A binder for this site on a DUF5680 domain-containing protein from a Candidatus Bathyarchaeota archaeon faces a mixed chemical problem. It has to cover hydrophobic side chains while accommodating the charged groups and exposed backbone that lie among them.

Target sequence: MELEDFLVMAKKSTNGSQEAEPVQLNDGSKEYRFEMENYVFRDRFFGGNPFVGEEVVYWKGDPIWSMNYYGKATSRTPEEVFKFLTKVLGAVEKKKPYRGTERFSDGLWEYRFMSRGNVYSFWGEEEVINNGIKVHWLRFHGGEIGEQPINTIGV

Starting binder, 64 residues: NNSHLSLEERMMLEIKEGLKEAKEEFAEIVKAEGTEGFSKEDLGHNYQSLASEVISEKIKELLQ

Co-folded model of the target and the binder:
Amino acid sequence: MELEDFLVMAKKSTNGSQEAEPVQLNDGSKEYRFEMENYVFRDRFFGGNPFVGEEVVYWKGDPIWSMNYYGKATSRTPEEVFKFLTKVLGAVEKKKPYRGTERFSDGLWEYRFMSRGNVYSFWGEEEVINNGIKVHWLRFHGGEIGEQPINTIGV
Amino acid sequence: NNSHLSLEERMMLEIKEGLKEAKEEFAEIVKAEGTEGFSKEDLGHNYQSLASEVISEKIKELLQ
């Protein structure tokens, strides 16, 4: 199983699912966790609105990949923005498994992201437009986690 | 049962079903065994591990 395949399954099962529930941690954060074979995915985040979080993938217990994000819903009804974002995150694709799909529409709701780099080293930003009004922005970055020398991931 | 659905659509349905099954199974475990000696954080992680196992099995079956 490739990292990108695991990320798609993990994100669809957690932050991309209306049915998934995060765990409240003692440090004021919440966390999603998903495990399959030798992989573990964690998505730990702080806040409500604005919000900040970090995804980490482990392979056989070693951290090999991460993504950090910081975002805000700028709507008077941010709950609607978050509900739409979850639907978008559930549409995550293997090609760029950072957030959702690069473009997503549902009626008057529109989502897109832009990125530079690749899954091993990237940065980008996303936005949501509702009925022509920007109601969300977010910035993200991430990539592989290296150690000296890295024999567990071959880089 | 839904041969017109894409693999992605079928995967999302299996994930939803797996989450529902894990929630029900975990509730039965807690009812039977209680929570003595476990923090809320411990219980949360135990649930997420169970949900991962249930979902992983459904995905493996779907991909066969």
């Amino acid at each position: 199983m490739e990292l990108e395949d695991f990320l798609v399954m993990a994100k669809k099962s957690t932050n991309g699912s209306q049915e998934a529930e995060p765990v409240q941690l003692n440090d004021g954060s919440k966390e999603y966790r998903f495990e399959m074979e030798n992989y573990v995915f964690r998505d730990r985040f702080f806040g409500g609105n604005p919000f900040v979080g970090e995804e980490v993938v482990y392979w056989k217990g070693d951290p090999i990949w991460s993504m950090n994000y910081y975002g805000k819903a700028t709507s008077r009804t941010p709950e609607e923005v978050f509900k739409f974002l979850t639907k978008v995150l559930g549409a995550v694709e293997k090609k760029k498994p950072y957030r959702g799909t690069e473009r997503f529409s549902d009626g008057l709701w529109e989502y897109r992201f832009m990125s530079r780099g690749n899954v091993y080293s990237f940065w980008g930003e996303e936005e949501v437009i509702n009925n022509g009004i920007k109601v969300h922005w977010l910035r993200f970055h991430g990539g592989e986690i290296g150690e000296q020398p890295i024999n567990t991931i071959g880089v | 049962n839904n041969s017109h659905l894409s693999l992605e659509e079928r995967m999302m349905l299996e994930i939803k079903e797996g989450l529902k099954e894990a929630k029900e199974e975990f509730a039965e475990i807690v009812k039977a065994e209680g929570t003595e000696g476990f923090s809320k954080e411990d219980l949360g992680h135990n649930y997420q591990s169970l949900a991962s196992e249930v979902i992983s099995e459904k995905i493996k079956e779907l991909l066969q």

The binder uses two helices. Helix 1 lies against the target's helical M9, K12 and S13 and its loop residues E19 and A20. Helix 2 runs along strands bearing the target's V23, L25 and E31 to M36. Every structure and binding effect described here is computed, not measured. Each candidate is compared with the baseline, the best design so far.

## Candidate 1: D42E

In this binder, D42E is predicted to boost binding. Neither aspartate nor glutamate at this helix 2 position makes a steady target contact, so the contacts do not explain the gain. Glutamate's greater helix propensity may contribute. D42E joins the baseline.

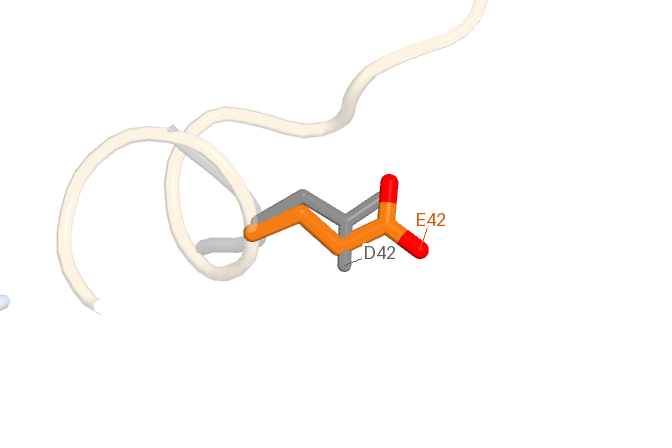
D42E, with no target residue near enough to draw; close-ups show the old side chain in gray, the new in orange and target residues in blue. These views use one predicted model apiece and draw its polar contacts as dashes; a bond that most other predictions lack is treated as absent in the text.

## Candidate 2: G44F

The binder is changed by G44F, and a large impairment of binding is predicted. The glycine, on helix 2, only grazes the target's V23, and with phenylalanine no reliable binding arrangement emerges. The helix may sit too close here to admit a ring.

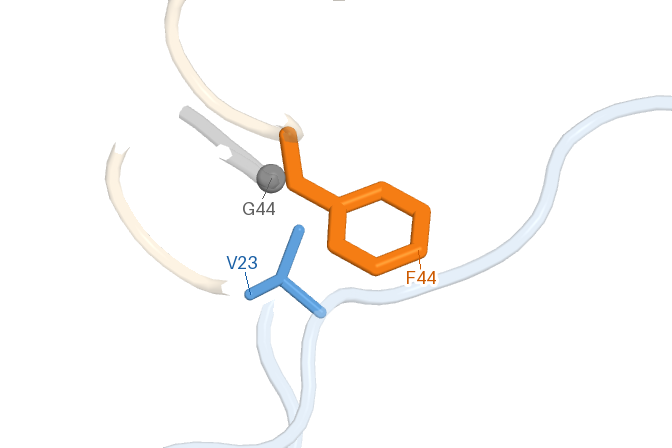
G44F and the target's V23.

## Candidate 3: L19K

If L19K is made, binding is likely to be poorer. The leucine, on helix 1, rests against the target's E19 and A20. Lysine keeps the E19 contact and hydrogen-bonds to the target's S17 and S13 backbone, but leaves A20. These bonds apparently fail to repay the lost hydrophobic cover and the cost of desolvating a charge.

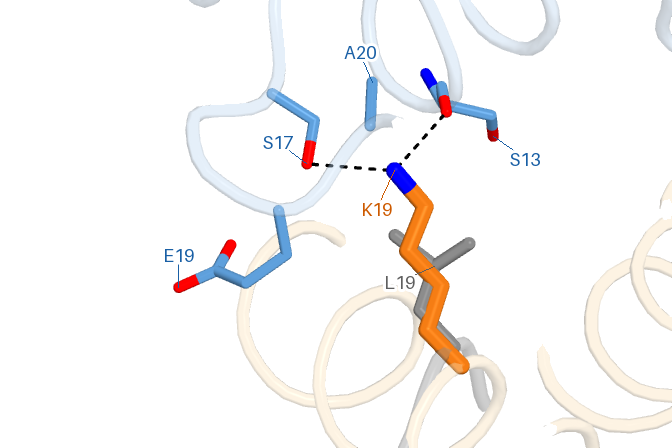
L19K with the target's S13, S17, E19 and A20.

## Candidate 4: I15H

Taken on its own, I15H appears to disfavor predicted binding strongly. The isoleucine, on helix 1, packs against the target's K12 and S13, whereas the histidine variant cannot be placed with confidence. A flat, polar ring is probably a poor replacement for this branched hydrocarbon.

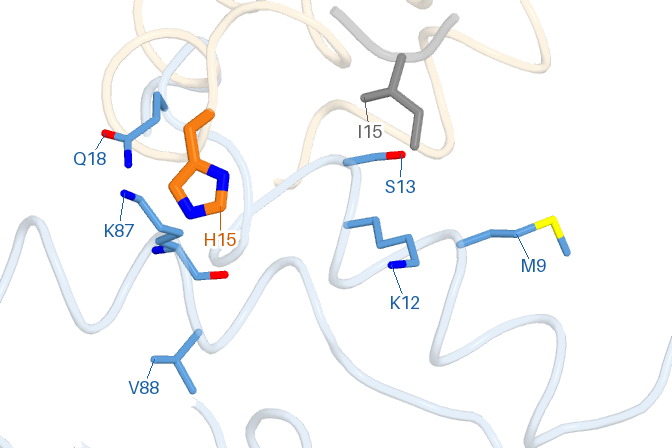
I15H overlaid on the earlier pose, with the target's M9, K12, S13, Q18, K87 and V88.

## Candidate 5: I15L

Here I15L sharply reduces predicted binding. No dependable pose remains to show how leucine would meet the target's K12 and S13. Leucine matches isoleucine in size and hydrophobicity but branches one carbon farther out, which suggests that shape matters.

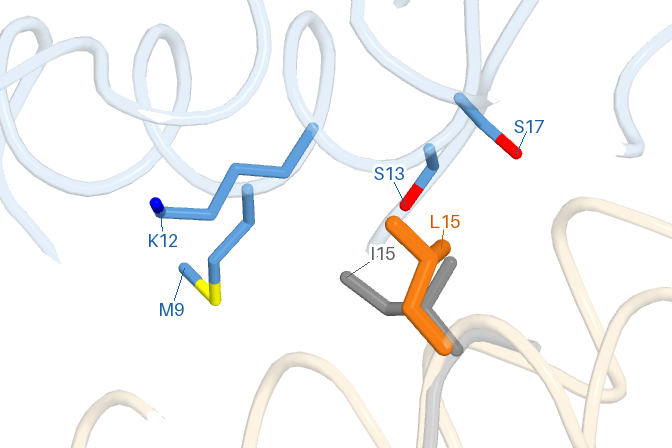
I15L overlaid on the earlier pose, with the target's M9, K12, S13 and S17.

## Candidate 6: I59E

The substitution I59E brings a severe predicted impairment. The isoleucine, on helix 2, contacts the target's M9 and M36, while the glutamate variant finds no convincing placement. A carboxylate against two methionines would presumably shed water without gaining a polar partner.

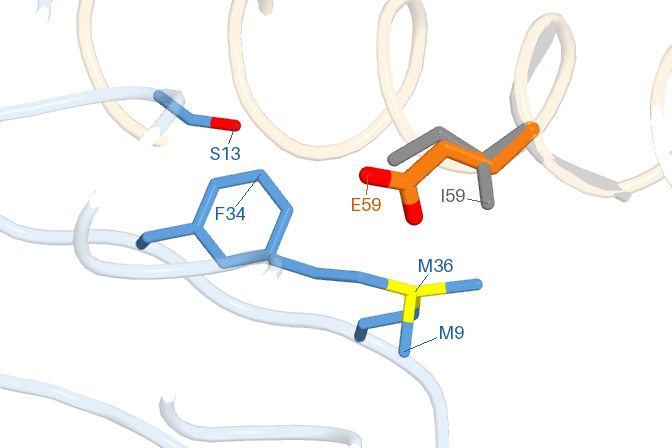
I59E overlaid on the earlier pose, with the target's M9, S13, F34 and M36.

## Candidate 7: Q48Y

With Q48Y, binding is expected to be much poorer. The glutamine, on helix 2, lies against the target's V23 and R33 and hydrogen-bonds to its E31 backbone. Tyrosine leaves the pose uncertain, plausibly because a rigid ring cannot reach that backbone as a slender amide does.

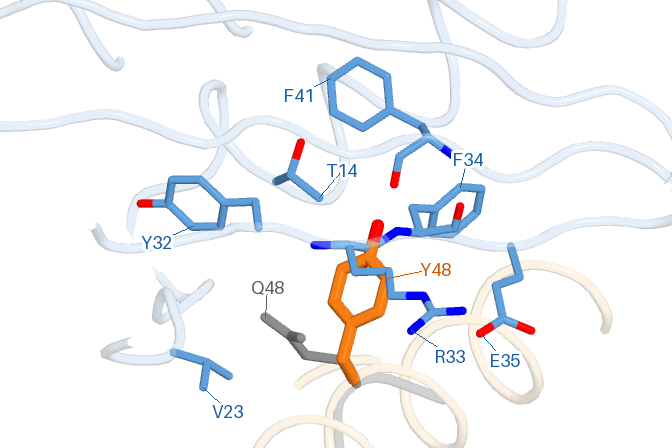
Q48Y overlaid on the earlier pose, with target residues including V23, Y32, R33, F34 and E35.

## Candidate 8: E8L

By itself, E8L appears highly unfavorable for modelled binding. The glutamate, on helix 1, forms a salt bridge with the target's K12, and the leucine variant has no trustworthy pose. A purely nonpolar side chain may be a poor neighbor for the lysine's charged tip.

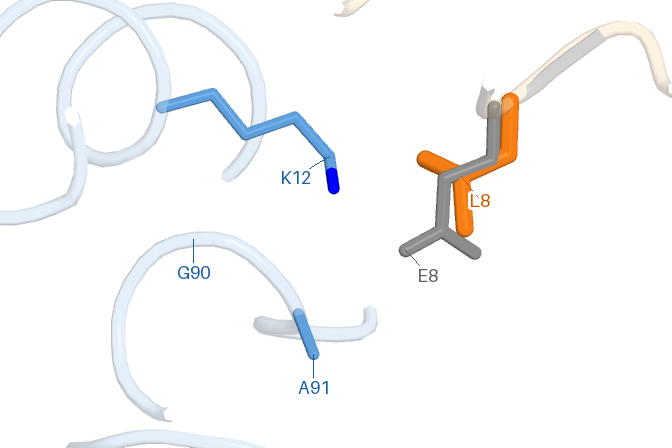
E8L overlaid on the earlier pose, with the target's K12, G90 and A91.

## Candidate 9: G44Q

In this binder, G44Q reduces predicted binding. Glutamine packs against the target's V23, which glycine only brushes. Elsewhere, the binder's K60 gains contact with the target's E37, and the binder's H45 loses its hydrogen bond to the target's E31. As with phenylalanine, added bulk may displace helix 2.

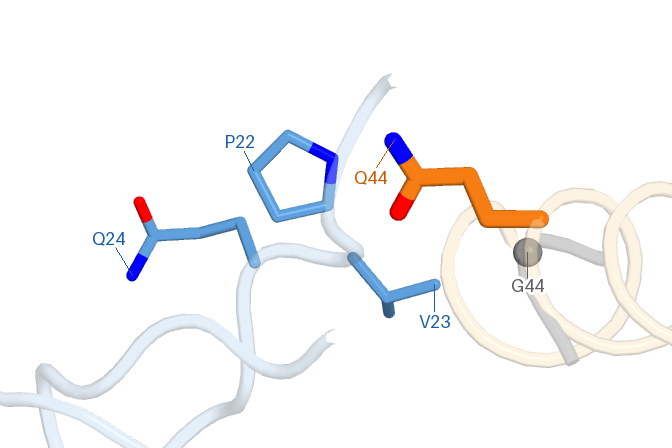
G44Q with the target's P22, V23 and Q24.

## Candidate 10: M11N

The binder is changed by M11N, and predicted binding falls steeply. The methionine, on helix 1, touches the target's M9; with asparagine, the complex cannot be modelled confidently. A short, polar side chain probably lacks the reach and hydrophobicity for that contact.

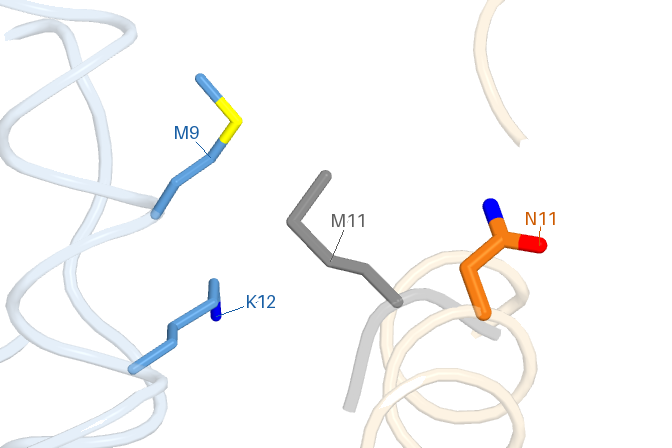
M11N overlaid on the earlier pose, with the target's M9 and K12.

## Candidate 11: H45K

If H45K is made, binding is likely to be better. The histidine, on helix 2, packs on the target's V23 and hydrogen-bonds to its E31, whereas lysine only skims the target's V23 and L25. Meanwhile, the binder's E41 gains contact with V23, and its Q48 gains a hydrogen bond to the target's E21 backbone. The benefit may come from letting these neighbors settle. H45K is carried forward with D42E.

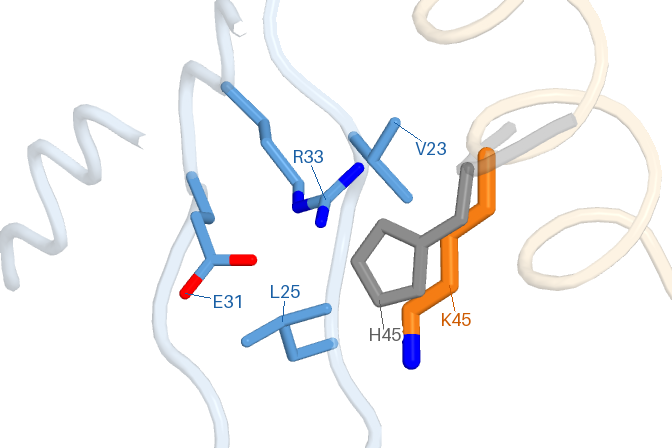
H45K with the target's V23, L25, E31 and R33.

## Candidate 12: E41Q

Taken alone, E41Q appears to disfavor predicted binding. Both side chains, on helix 2, contact the target's V23 and L25. Glutamate hydrogen-bonds to the target's N26 side chain, while glutamine bonds to that residue's backbone. The charged acceptor may suit this loop better.

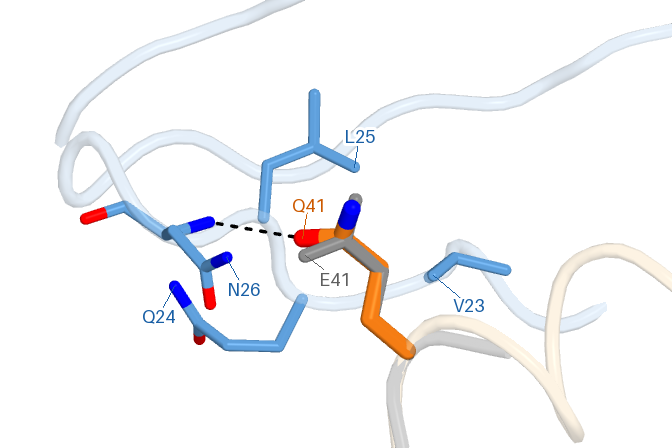
E41Q with the target's V23, Q24, L25 and N26.

## Candidate 13: L19Y

Here L19Y boosts predicted binding. Tyrosine preserves leucine's contacts with the target's E19 and A20 and adds a hydrogen bond to its S13 backbone. The gain comes although the binder's E41 and I55 lose contact with the target's V23 and S13, respectively, and the binder's S56 loses its bond to the target's E35 backbone. Lysine also reaches the S13 backbone, so the ring's broad surface is the likelier advantage. L19Y enters the baseline.

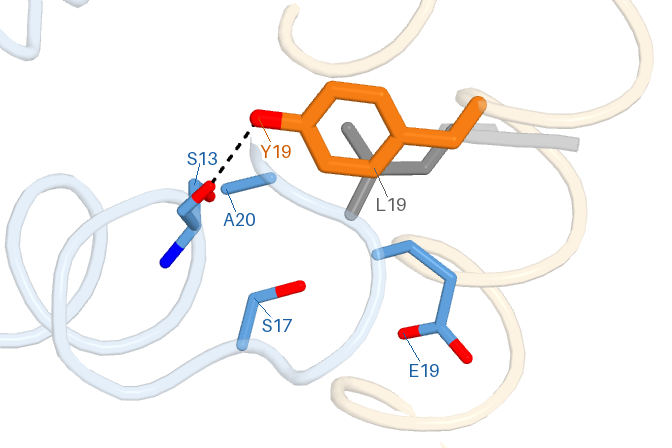
L19Y with the target's S13, S17, E19 and A20.

## Candidate 14: Y19F

The binder is changed by Y19F, with essentially no net effect on predicted binding. Phenylalanine gives up the hydrogen bond but packs against the target's S13, E19 and A20. This comparison isolates the hydroxyl and suggests that the ring supplies the benefit. The baseline keeps tyrosine.

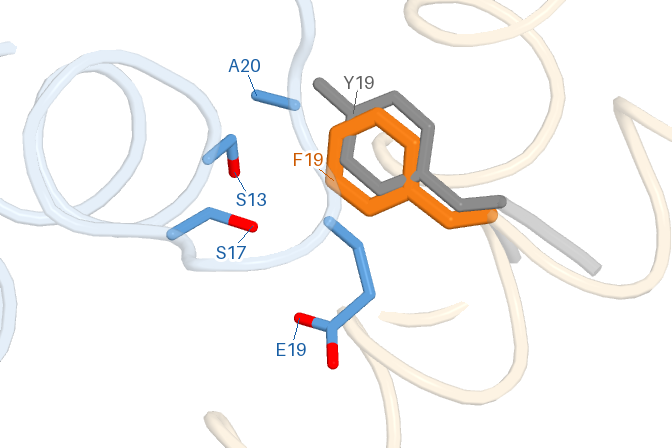
Y19F with the target's S13, S17, E19 and A20.

## Candidate 15: I15L

If I15L is made in this newer baseline, binding is again expected to be far poorer. This time leucine is seen against the target's K12 and S13, just as isoleucine is. Contacts alone therefore do not explain the loss, and finer shape complementarity may be responsible.

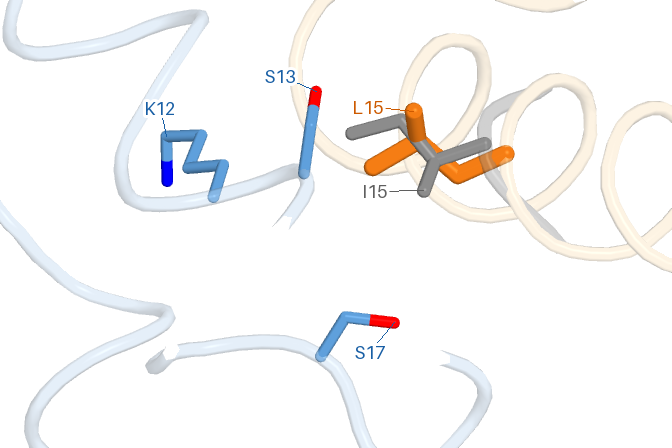
I15L with the target's K12, S13 and S17.

## Candidate 16: E8Q

On its own, E8Q appears roughly neutral for predicted binding. Glutamine still lies against the target's K12 but forms no salt bridge, and the binder's E41 loses a hydrogen bond to the target's N26. Set beside E8L, this suggests that polarity matters more than charge at binder position 8. The baseline keeps glutamate.

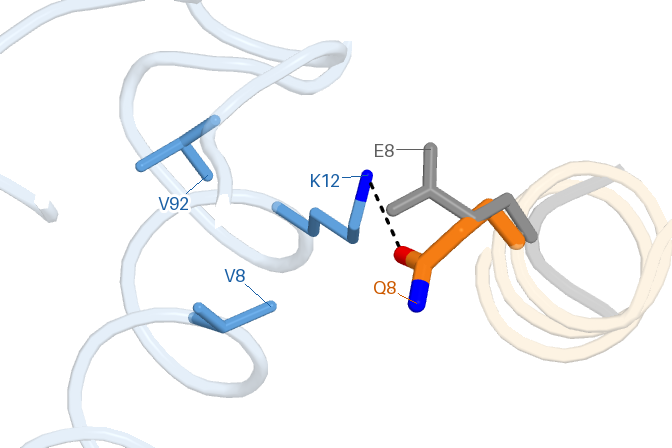
E8Q with the target's V8, K12 and V92.

## The resulting binder

The best design carries D42E/H45K/L19Y. It is predicted to bind far better than the starting design, and its interface is modelled with confidence.

Final sequence: NNSHLSLEERMMLEIKEGYKEAKEEFAEIVKAEGTEGFSKEELGKNYQSLASEVISEKIKELLQ

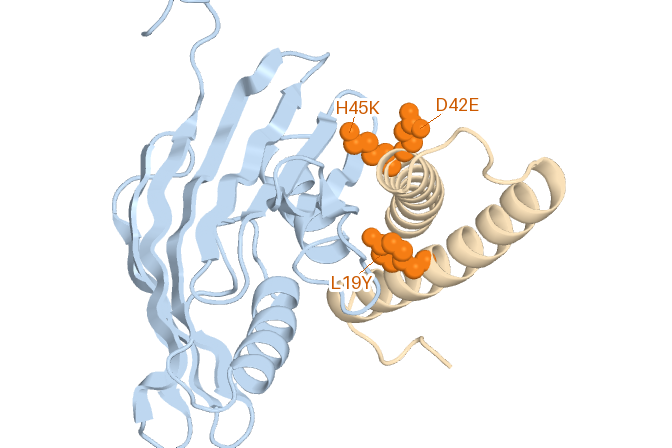
The final complex, with the target in pale blue, the binder in pale orange and the side chains that differ from the start as orange spheres.

## What this target wants

On binder helix 1, the predictions favor methionine at 11 against the target's M9, and specifically isoleucine at 15 against its K12 and S13. They favor a polar glutamate or glutamine at 8 beside the target's K12, and an aromatic ring at 19 over its E19 and A20.

On helix 2, they favor glutamate at 41 by the target's N26, glycine at 44, glutamine at 48 to bond with the target's backbone, and isoleucine at 59 against its M9 and M36. Glutamate at 42 and lysine at 45 are also preferred, despite little or no direct contact. The binder's S52 and I55 cover the target's F34, but remain untested.

The predictions argue against bulk at binder position 44, a ring at 48, polar replacements at 11, 15 and 59, leucine at 8 or 15, lysine at 19 and loss of the charge at 41.